The target was large ribosomal subunit protein uL29 from Acidobacteriota.

Target sequence: MKLEELKDTKKIREFSLDQLKHEEKELKDQLLKLRFQLVAGQITNHNIIKAYKKGLARVKTVIVEKERSGAQNGK

Starting nanobody, numbered sequentially along the chain: QVQLVESGGGLVQPGGSLRLSCAASGFDGIIEYMGWYRQAPGKQRELVARFSGVGSATYADSVKGRFTISGDNAKNTVYLQMNSLKPEDTAVYYCNADIVLNTEPVRTYDYWGQGTQVTVSS

In silico complex, binder last:
């Protein structure tokens, strides 16, 4: 999932629950990679990490929304 | 000064192999997506293969099973191994990268290489 999609909750809601669970796992892996890159000096500050952390929070929120409305098979 | 430097094109016989590489440099940030497009004479540019920053790969149907994209995260480099080449694979191959720059606010930018010619002919 692109960072620009992660900034837009409407875009995130277009994904299925199964797709969002997969994206959550990939975002956690990406955040771990970014933390190593910060330590290694490949990136110079936390701005990118902050942006992906916010994106992960939005994905988690939409996952909970879809699980609560489990009677609706959604995008 | 973001730079994408392509290499590995050339002339090859049908059934042959080539390996393309593309290295990205000159930025403070990360590569979100990196891969290859191609454009044959008189045709539109099409996706060949794309590699995500976490290792996911996507391929055009016409190259599945013949082409393999891989990455070297330490060098910001992507490789395209092209096997069982056909005359239909003849095209200019362009490296493409979506790069997230460490700016305020954080933004994604799209970059293209100069292109490398791949010719498959007997």
């Amino acid at each position: 999932m692109k960072l620009e999609e992660l900034k837009d909750t409407k875009k995130i809601r277009e994904f299925s629950l199964d797709q969002l669970k997969h994206e959550e796992k990939e975002l956690k892996d990406q955040l771990l990679k970014l933390r190593f890159q910060l330590v290694a000096g490949q990136i110079t500050n936390h701005n990118i990490i902050k942006a992906y952390k916010k994106g992960l929070a939005r994905v988690k929120t939409v996952i909970v929304e879809k699980e609560r409305s489990g009677a609706q098979n959604g995008k | 000064q973001v730079q994408l430097v392509e290499s590995g094109g050339g002339l090859v016989q049908p059934g042959g192999s080539l390996r393309l590489s593309c290295a990205a440099s000159g930025f403070d940030g990360i590569i979100e997506y990196m891969g290859w497009y191609r454009q044959a004479p008189g045709k539109q540019r099409e996706l060949v293969a794309r590699f995500s920053g976490v290792g996911s790969a996507t391929y055009a149907d016409s190259v599945k099973g013949r082409f393999t994209i891989s990455g070297d995260n330490a060098k910001n480099t992507v490789y395209l191994q092209m096997n069982s080449l056909k005359p239909e694979d003849t095209a200019v191959y362009y490296c493409n990268a979506d790069i997230v720059l460490n700016t305020e606010p954080v933004r994604t930018y799209d970059y293209w290489g100069q292109g490398t010619q791949v010719t498959v002919s007997s």

All structures and outcomes here are computed predictions, untested by experiment.

The first trial, Thr103Asp, was a large gain for predicted binding. In the binder's CDR3 loop, Thr103 had only grazed the target's Asn47, whereas Asp103 formed a backbone hydrogen bond to the target's Asn45. Elsewhere, the binder's Glu32, Ser52 and Val100 picked up contacts with the target's Tyr52, Glu26 and Leu3, respectively, while the binder's Asp28 let go of the target's Thr44. Since the new bond at 103 came from the backbone, aspartate may have helped by favoring a loop shape that fitted better. This variant became the working design.

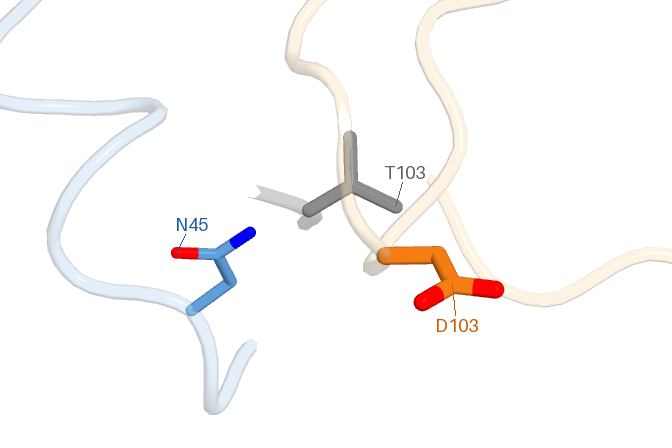
Thr103Asp beside the target's Asn45, with the old side chain in gray, the new one in orange and target residues in blue. Throughout, dashed lines are the polar contacts of just the one model drawn; the discussion ignores those that don't recur across predictions.

Next to the working design, the Asp98Tyr + Asn102Ile variant of trial 2 was predicted to bind far worse. Both positions lie in CDR3. Asp98 had formed a salt bridge with the target's Lys2, and Asn102 had rested against the target's Ile43 while hydrogen bonding to Thr44 and Asn45. Tyrosine lacks the negative charge, and an isoleucine side chain cannot make hydrogen bonds. No reliable bound arrangement emerged, so there were no new contacts to inspect, and the pair was dropped.

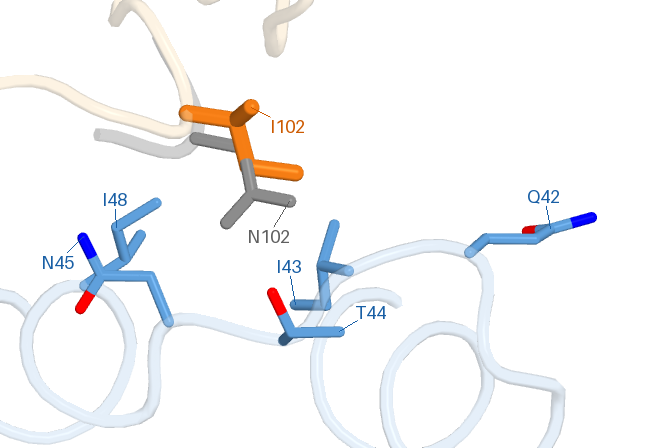
Asn102Ile with the target's Gln42, Ile43, Thr44, Asn45 and Ile48.

In trial 3, Asp98Tyr on its own severely hindered modelled binding. Again the nanobody could not be placed on the target with confidence. This substitution was therefore enough to do the damage, and the effect of Asn102Ile remained unknown. Losing the salt bridge to the target's Lys2 may have mattered in this version of the binder, or the ring may have fitted poorly among its neighbors. The working design kept Asp98.

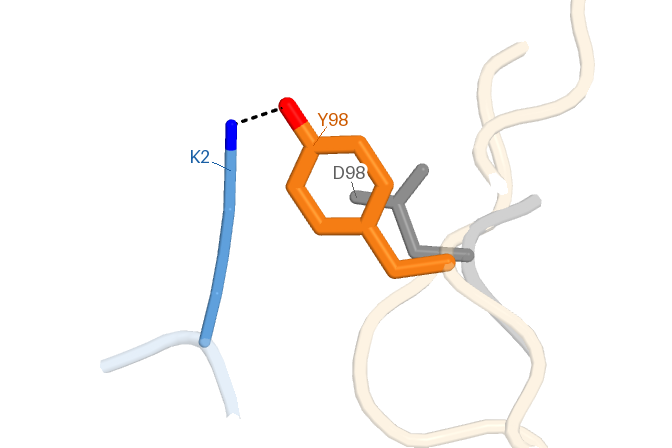
Asp98Tyr and the target's Lys2.

With Pro105Asp, in trial 4, binding was expected to fall steeply relative to the working design. Pro105, in CDR3, had no consistent contact with the target, and aspartate merely brushed the target's Lys7. The losses came nearby: the binder's Asn102 gave up hydrogen bonds to the backbone of the target's Thr44 and Asn45, and the binder's Glu104 lost its bond to Asn45. Proline restricts the backbone, so it may have been holding these neighbors in position. The substitution was set aside.

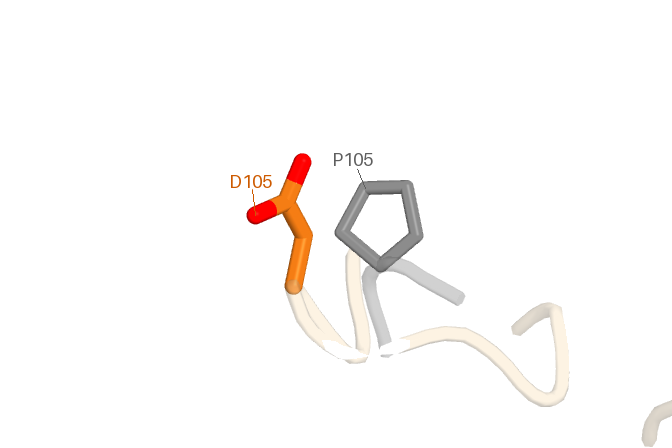
Pro105Asp, with no target residue near enough to be drawn.

In silico, the affinity of trial 5's Glu32Gln + Asp98Tyr variant improved over the working design. Glu32, in CDR1, had lain against the target's Lys2 and Tyr52 and hydrogen bonded to Tyr52 and the backbone of Leu3. Glutamine kept all of this and added a bond to the backbone of the target's Met1. Tyr98 traded the salt bridge for close packing against Lys2 and hydrogen bonds to the backbone of the target's Leu3 and Glu4. The binder's Thr108 also reached Leu3, although its Asn102 lost hydrogen bonds to the target's Thr44 and Asn45.

The same tyrosine had been very costly beside Glu32, so its effect evidently depended on position 32. Glutamine can donate hydrogen bonds as well as accept them, which plausibly suited the exposed backbone at the target's N-terminus. It was never tested alone, and both substitutions were carried forward together.

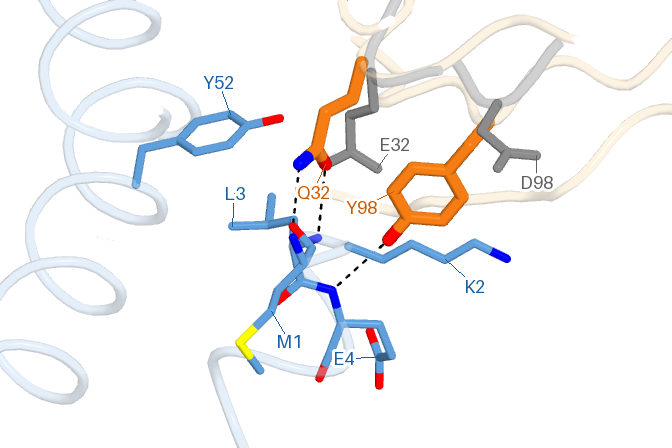
Glu32Gln + Asp98Tyr with the target's Met1, Lys2, Leu3, Glu4 and Tyr52.

Trial 6, Gly53Ser + Pro105Asp, was a gain for predicted binding. In CDR2, Gly53 had made only glancing contact with the target's Lys33. Serine hydrogen bonded to the target's Gln30 and, through its backbone, to Lys33, as a small polar residue can against a polar helix face. Asp105, like the proline, stayed largely clear of the target, and the binder's Glu104 now bonded to the target's Asn47 through its backbone instead of its side chain. The new contacts point toward serine, but the pair cannot be separated, and the contacts do not explain why Asp105 was now tolerated. Both joined the working design.

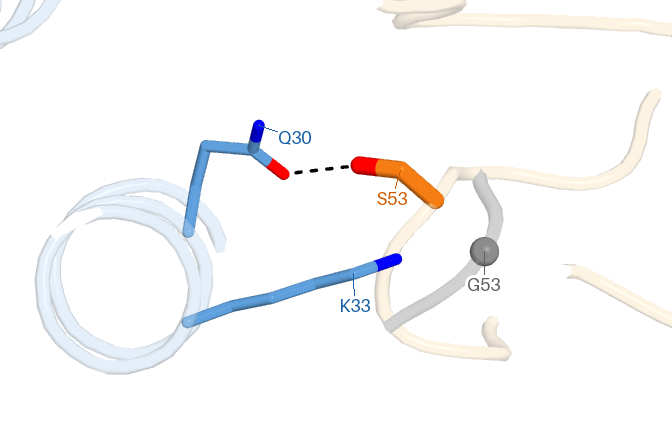
Gly53Ser with the target's Gln30 and Lys33.

Compared with that design, trial 7's Gln32Ile + Ser53Pro variant bound far worse in the prediction. Isoleucine lost glutamine's hydrogen bonds to the target's Met1, Leu3 and Tyr52, leaving faint contacts with Gln30, Leu34 and Tyr52. Proline leaned on the target's Lys33 but, with neither a hydroxyl nor a backbone NH, kept none of serine's bonds. The nanobody shifted: its Ile30 gained the target's Gln37 and Ile43, while its Tyr33 came away from Met1 and Lys2. Nonpolar contacts seemed a poor exchange for the polar ones, and neither substitution was kept.

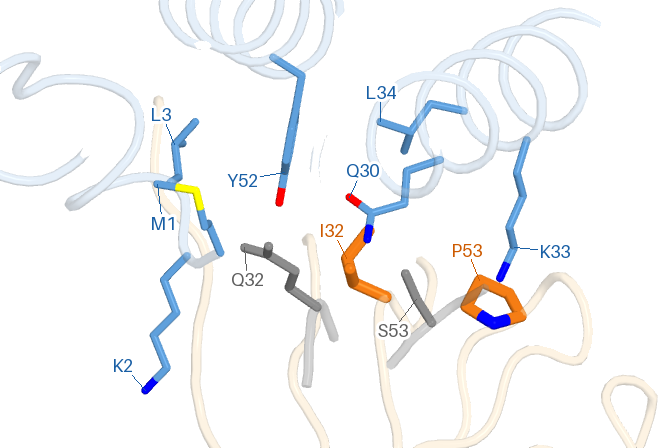
Gln32Ile + Ser53Pro with the target's Met1, Lys2, Leu3, Gln30, Lys33, Leu34 and Tyr52.

In trial 8, Tyr98Thr + Asp103Ser hindered computed binding. Tyr98 had been lying against the target's Lys2 and bonding to the backbone of Glu4, but the shorter threonine scarcely reached Lys2. Ser103 preserved the backbone bond to the target's Asn45, while the binder's Ser53 lost its bond to the target's Gln30. The missing reach at 98 is a plausible cause, though a contribution from 103 cannot be excluded. The working design stood.

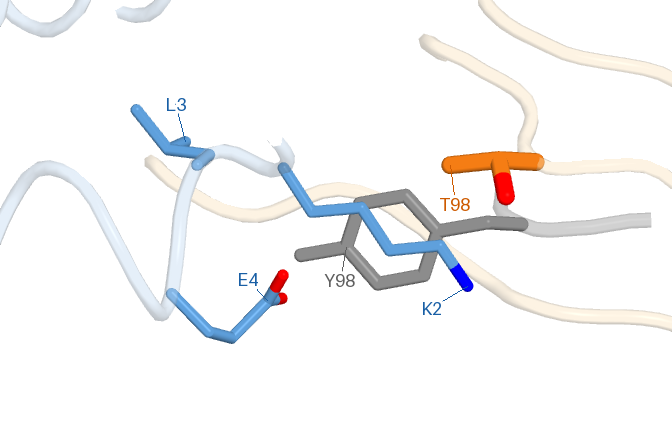
Tyr98Thr with the target's Lys2, Leu3 and Glu4.

Binding was expected to drop sharply with trial 9's Val54Ala + Tyr98Asn. Val54, in CDR2, had nestled against the target's Asp29 and Gln30, and Tyr98 had engaged the target's Lys2 and Glu4. Both replacements were smaller, which may have thinned the interface in separate places at once. With no dependable model of the complex, that remained an inference, and the pair was discarded.

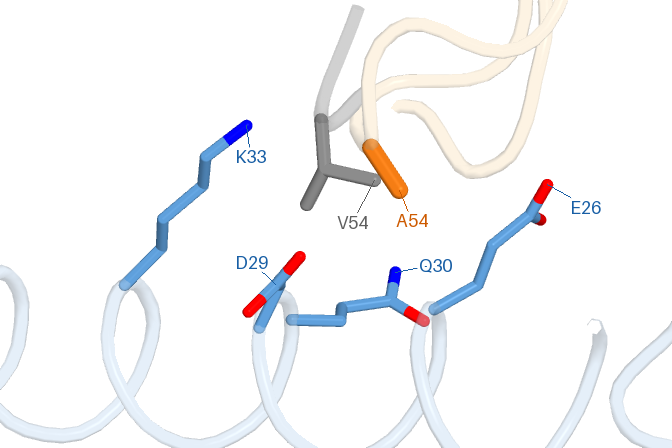
Val54Ala with the target's Glu26, Asp29, Gln30 and Lys33.

The modelled affinity of trial 10's Gln32Tyr + Asp103Lys variant declined greatly relative to the working design. The binder's Tyr32 sat against the target's Gln30 and Tyr52 but made none of glutamine's hydrogen bonds. Lys103 reversed the charge at its position and lost the backbone bond to the target's Asn45. The nanobody moved, and its Tyr33, Tyr98 and Val100 lost contacts with the target's Met1, Glu4 and Leu3, respectively. As in trial 7, replacing Gln32 coincided with a looser hold on the target's N-terminus, although each time another substitution came with it. Neither change was retained.

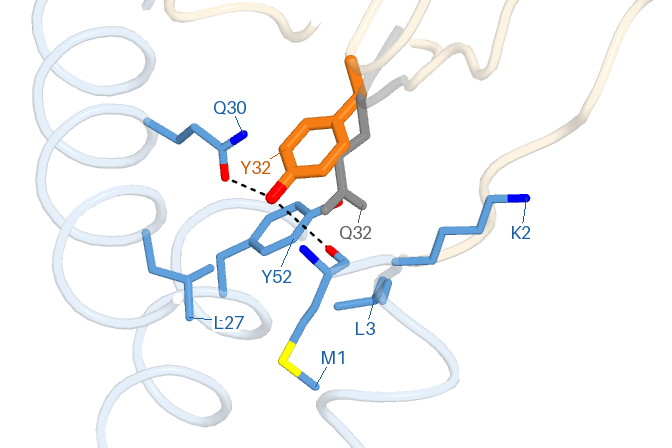
Gln32Tyr with the target's Met1, Lys2, Leu3, Leu27, Gln30 and Tyr52.

Trial 11, Tyr98Trp + Leu101Thr, was a large loss for predicted binding. Tryptophan covered the target's Met1 and Lys2 but lacked tyrosine's bond to the backbone of Glu4. In CDR3, Leu101 had only skimmed the target's Ile48, and threonine was similarly peripheral. The binder's Asp105 gained a salt bridge to the target's Lys7, but its Gln32 lost contact with Lys2 and its bonds to Leu3 and Tyr52. The larger ring may have disturbed Gln32, which would fit the interplay seen in trial 5. The working design was unchanged.

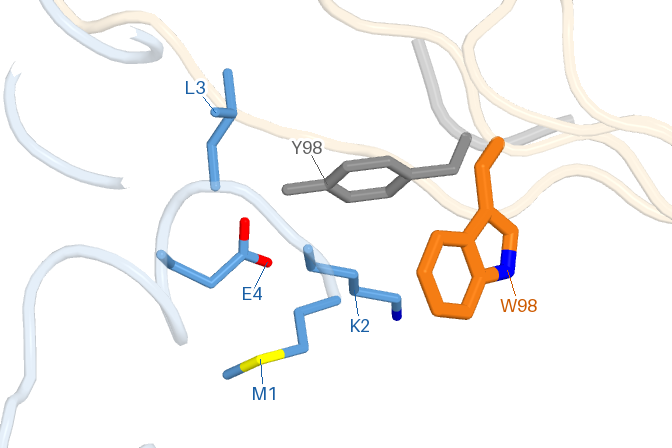
Tyr98Trp with the target's Met1, Lys2, Leu3 and Glu4.

Next to the working design, trial 12's Leu101Ser + Val106Leu variant was predicted to bind worse. Serine stayed at the fringe of the target's Ile48, and Leu106, also in CDR3, met the target's Asn47 and Ile48 just as valine had. Despite new hydrogen bonds from the binder's Asn102 and Thr108, its Val100 lost contact with Ile48 and its Glu104 lost the bond to Asn47. The longer leucine may have nudged the loop away, though the contacts do not settle the cause. The pair was not kept.

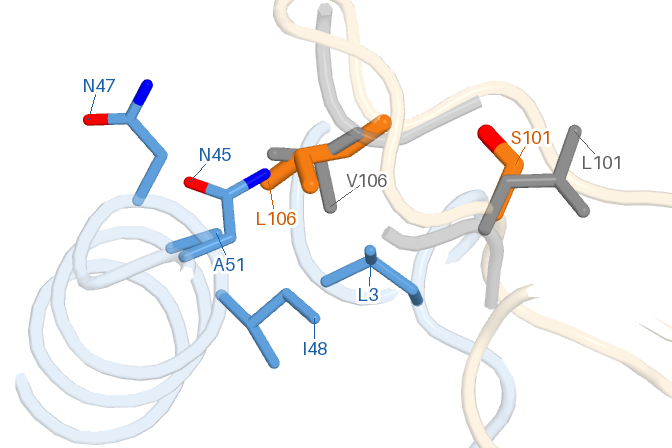
Leu101Ser + Val106Leu with the target's Leu3, Asn45, Asn47, Ile48 and Ala51.

For this binder, trial 13's Glu104Gln was roughly neutral for computed binding. Both residues hydrogen bonded to the target's Asn47 through the CDR3 backbone, which probably explains why removing the side-chain charge mattered little. Glu104 stayed.

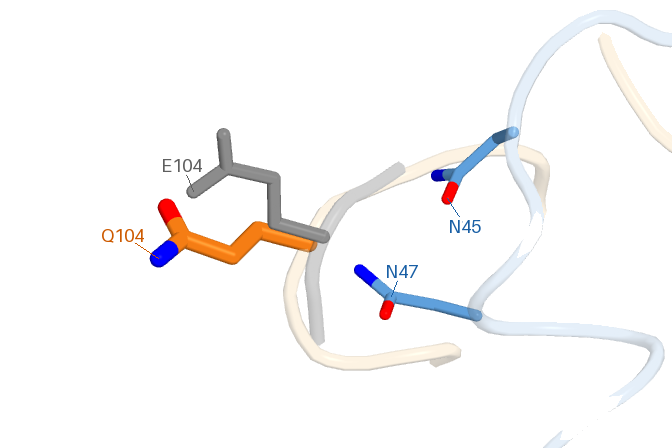
Glu104Gln with the target's Asn45 and Asn47.

With Leu101His, in trial 14, binding was expected to stay about level with the working design. Histidine, like leucine, hardly met the target's Ile48, suggesting that this side chain contributed little to the interface. Leu101 was retained.

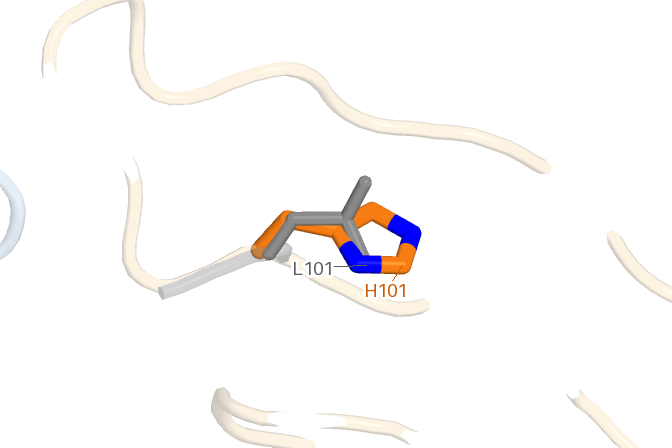
Leu101His, with no target residue close enough to be shown.

In silico, the affinity of trial 15's Ser53Asp + Asp110Trp variant fell far below that of the working design. Ser53 had bonded to the target's Gln30 and Lys33, and Asp110, in CDR3, had formed a salt bridge with the target's Lys2. The variant yielded no trustworthy bound structure. Tryptophan could not keep that bridge, and aspartate at 53 might have been repelled by the target's acidic Glu26 and Asp29. Either could have been responsible, and both were dropped.

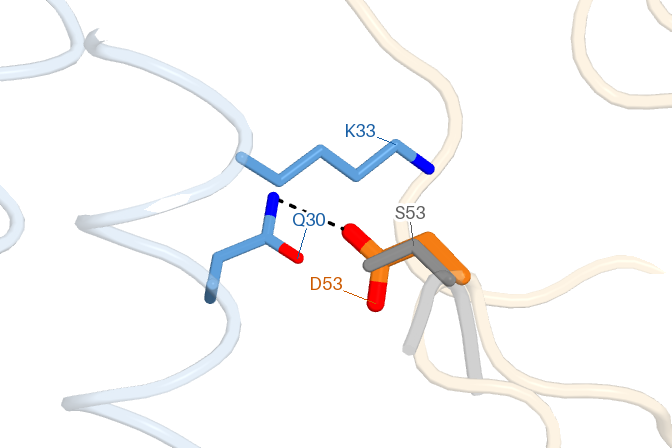
Ser53Asp with the target's Gln30 and Lys33.

Trial 16, Val54Leu, was a loss for predicted binding. Leucine kept valine's contacts with the target's Asp29 and Gln30 and extended to Glu26, but the binder's Ser52 and Ser56 both lost their hydrogen bonds to Glu26. The extra bulk apparently came between the serines and their partner, so Val54 stayed.

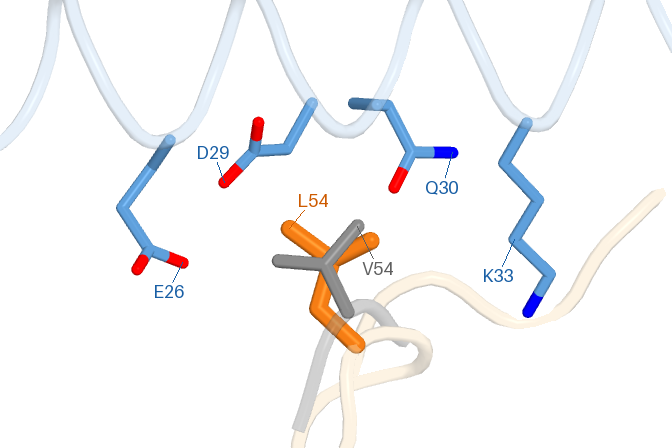
Val54Leu with the target's Glu26, Asp29, Gln30 and Lys33.

The best design overall was the one from trial 6, carrying Glu32Gln + Gly53Ser + Asp98Tyr + Thr103Asp + Pro105Asp. It was predicted to bind far better than the starting nanobody, with a confidently modelled interface.

Final sequence: QVQLVESGGGLVQPGGSLRLSCAASGFDGIIQYMGWYRQAPGKQRELVARFSSVGSATYADSVKGRFTISGDNAKNTVYLQMNSLKPEDTAVYYCNAYIVLNDEDVRTYDYWGQGTQVTVSS

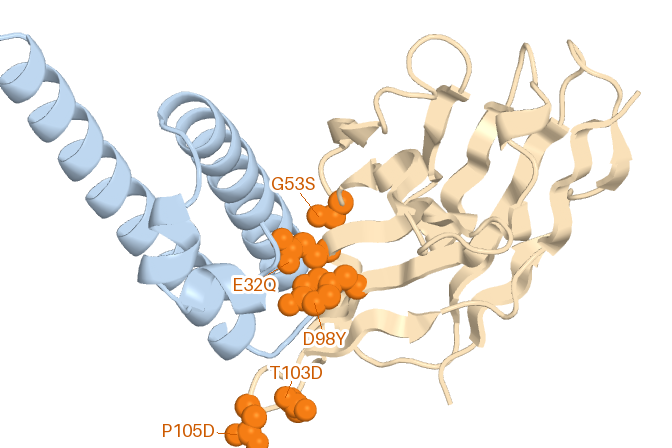
The whole final complex, with the target in pale blue, the binder in pale orange and side chains that differ from the start as orange spheres.

Against this target, the predictions favored a close polar fit around the N-terminal Met1 to Glu4. The binder supplied it with a hydrogen-bonding glutamine at 32, which also held the target's Tyr52, tyrosines at 33 and 98, and an aspartate at 110 to pair with the target's Lys2. Tyr98 was favored only alongside Gln32.

Along the target's helix from Glu26 to Lys33, the predictions favored small side chains: the binder's serines at 52, 53 and 56 for hydrogen bonds, and a compact valine at 54. Around the target's Asn45, Asn47 and Ile48, loop shape seemed to matter, with the binder's Asn102 and the backbone of Asp103 and Glu104 bonding to the asparagines, and Val100 and Val106 covering Ile48. Binder positions 101 and 104 each tolerated a different side chain.

The predictions argued against extra bulk at binder position 54. Less certainly, because these changes came in pairs, they also disfavored a hydrophobic or aromatic residue at 32, a smaller or larger one in place of Tyr98, proline or aspartate at 53, and loss of the negative charge at 110. Even a residue that scarcely meets the target needs care, since Pro105Asp was very costly in one setting and part of an improvement in another.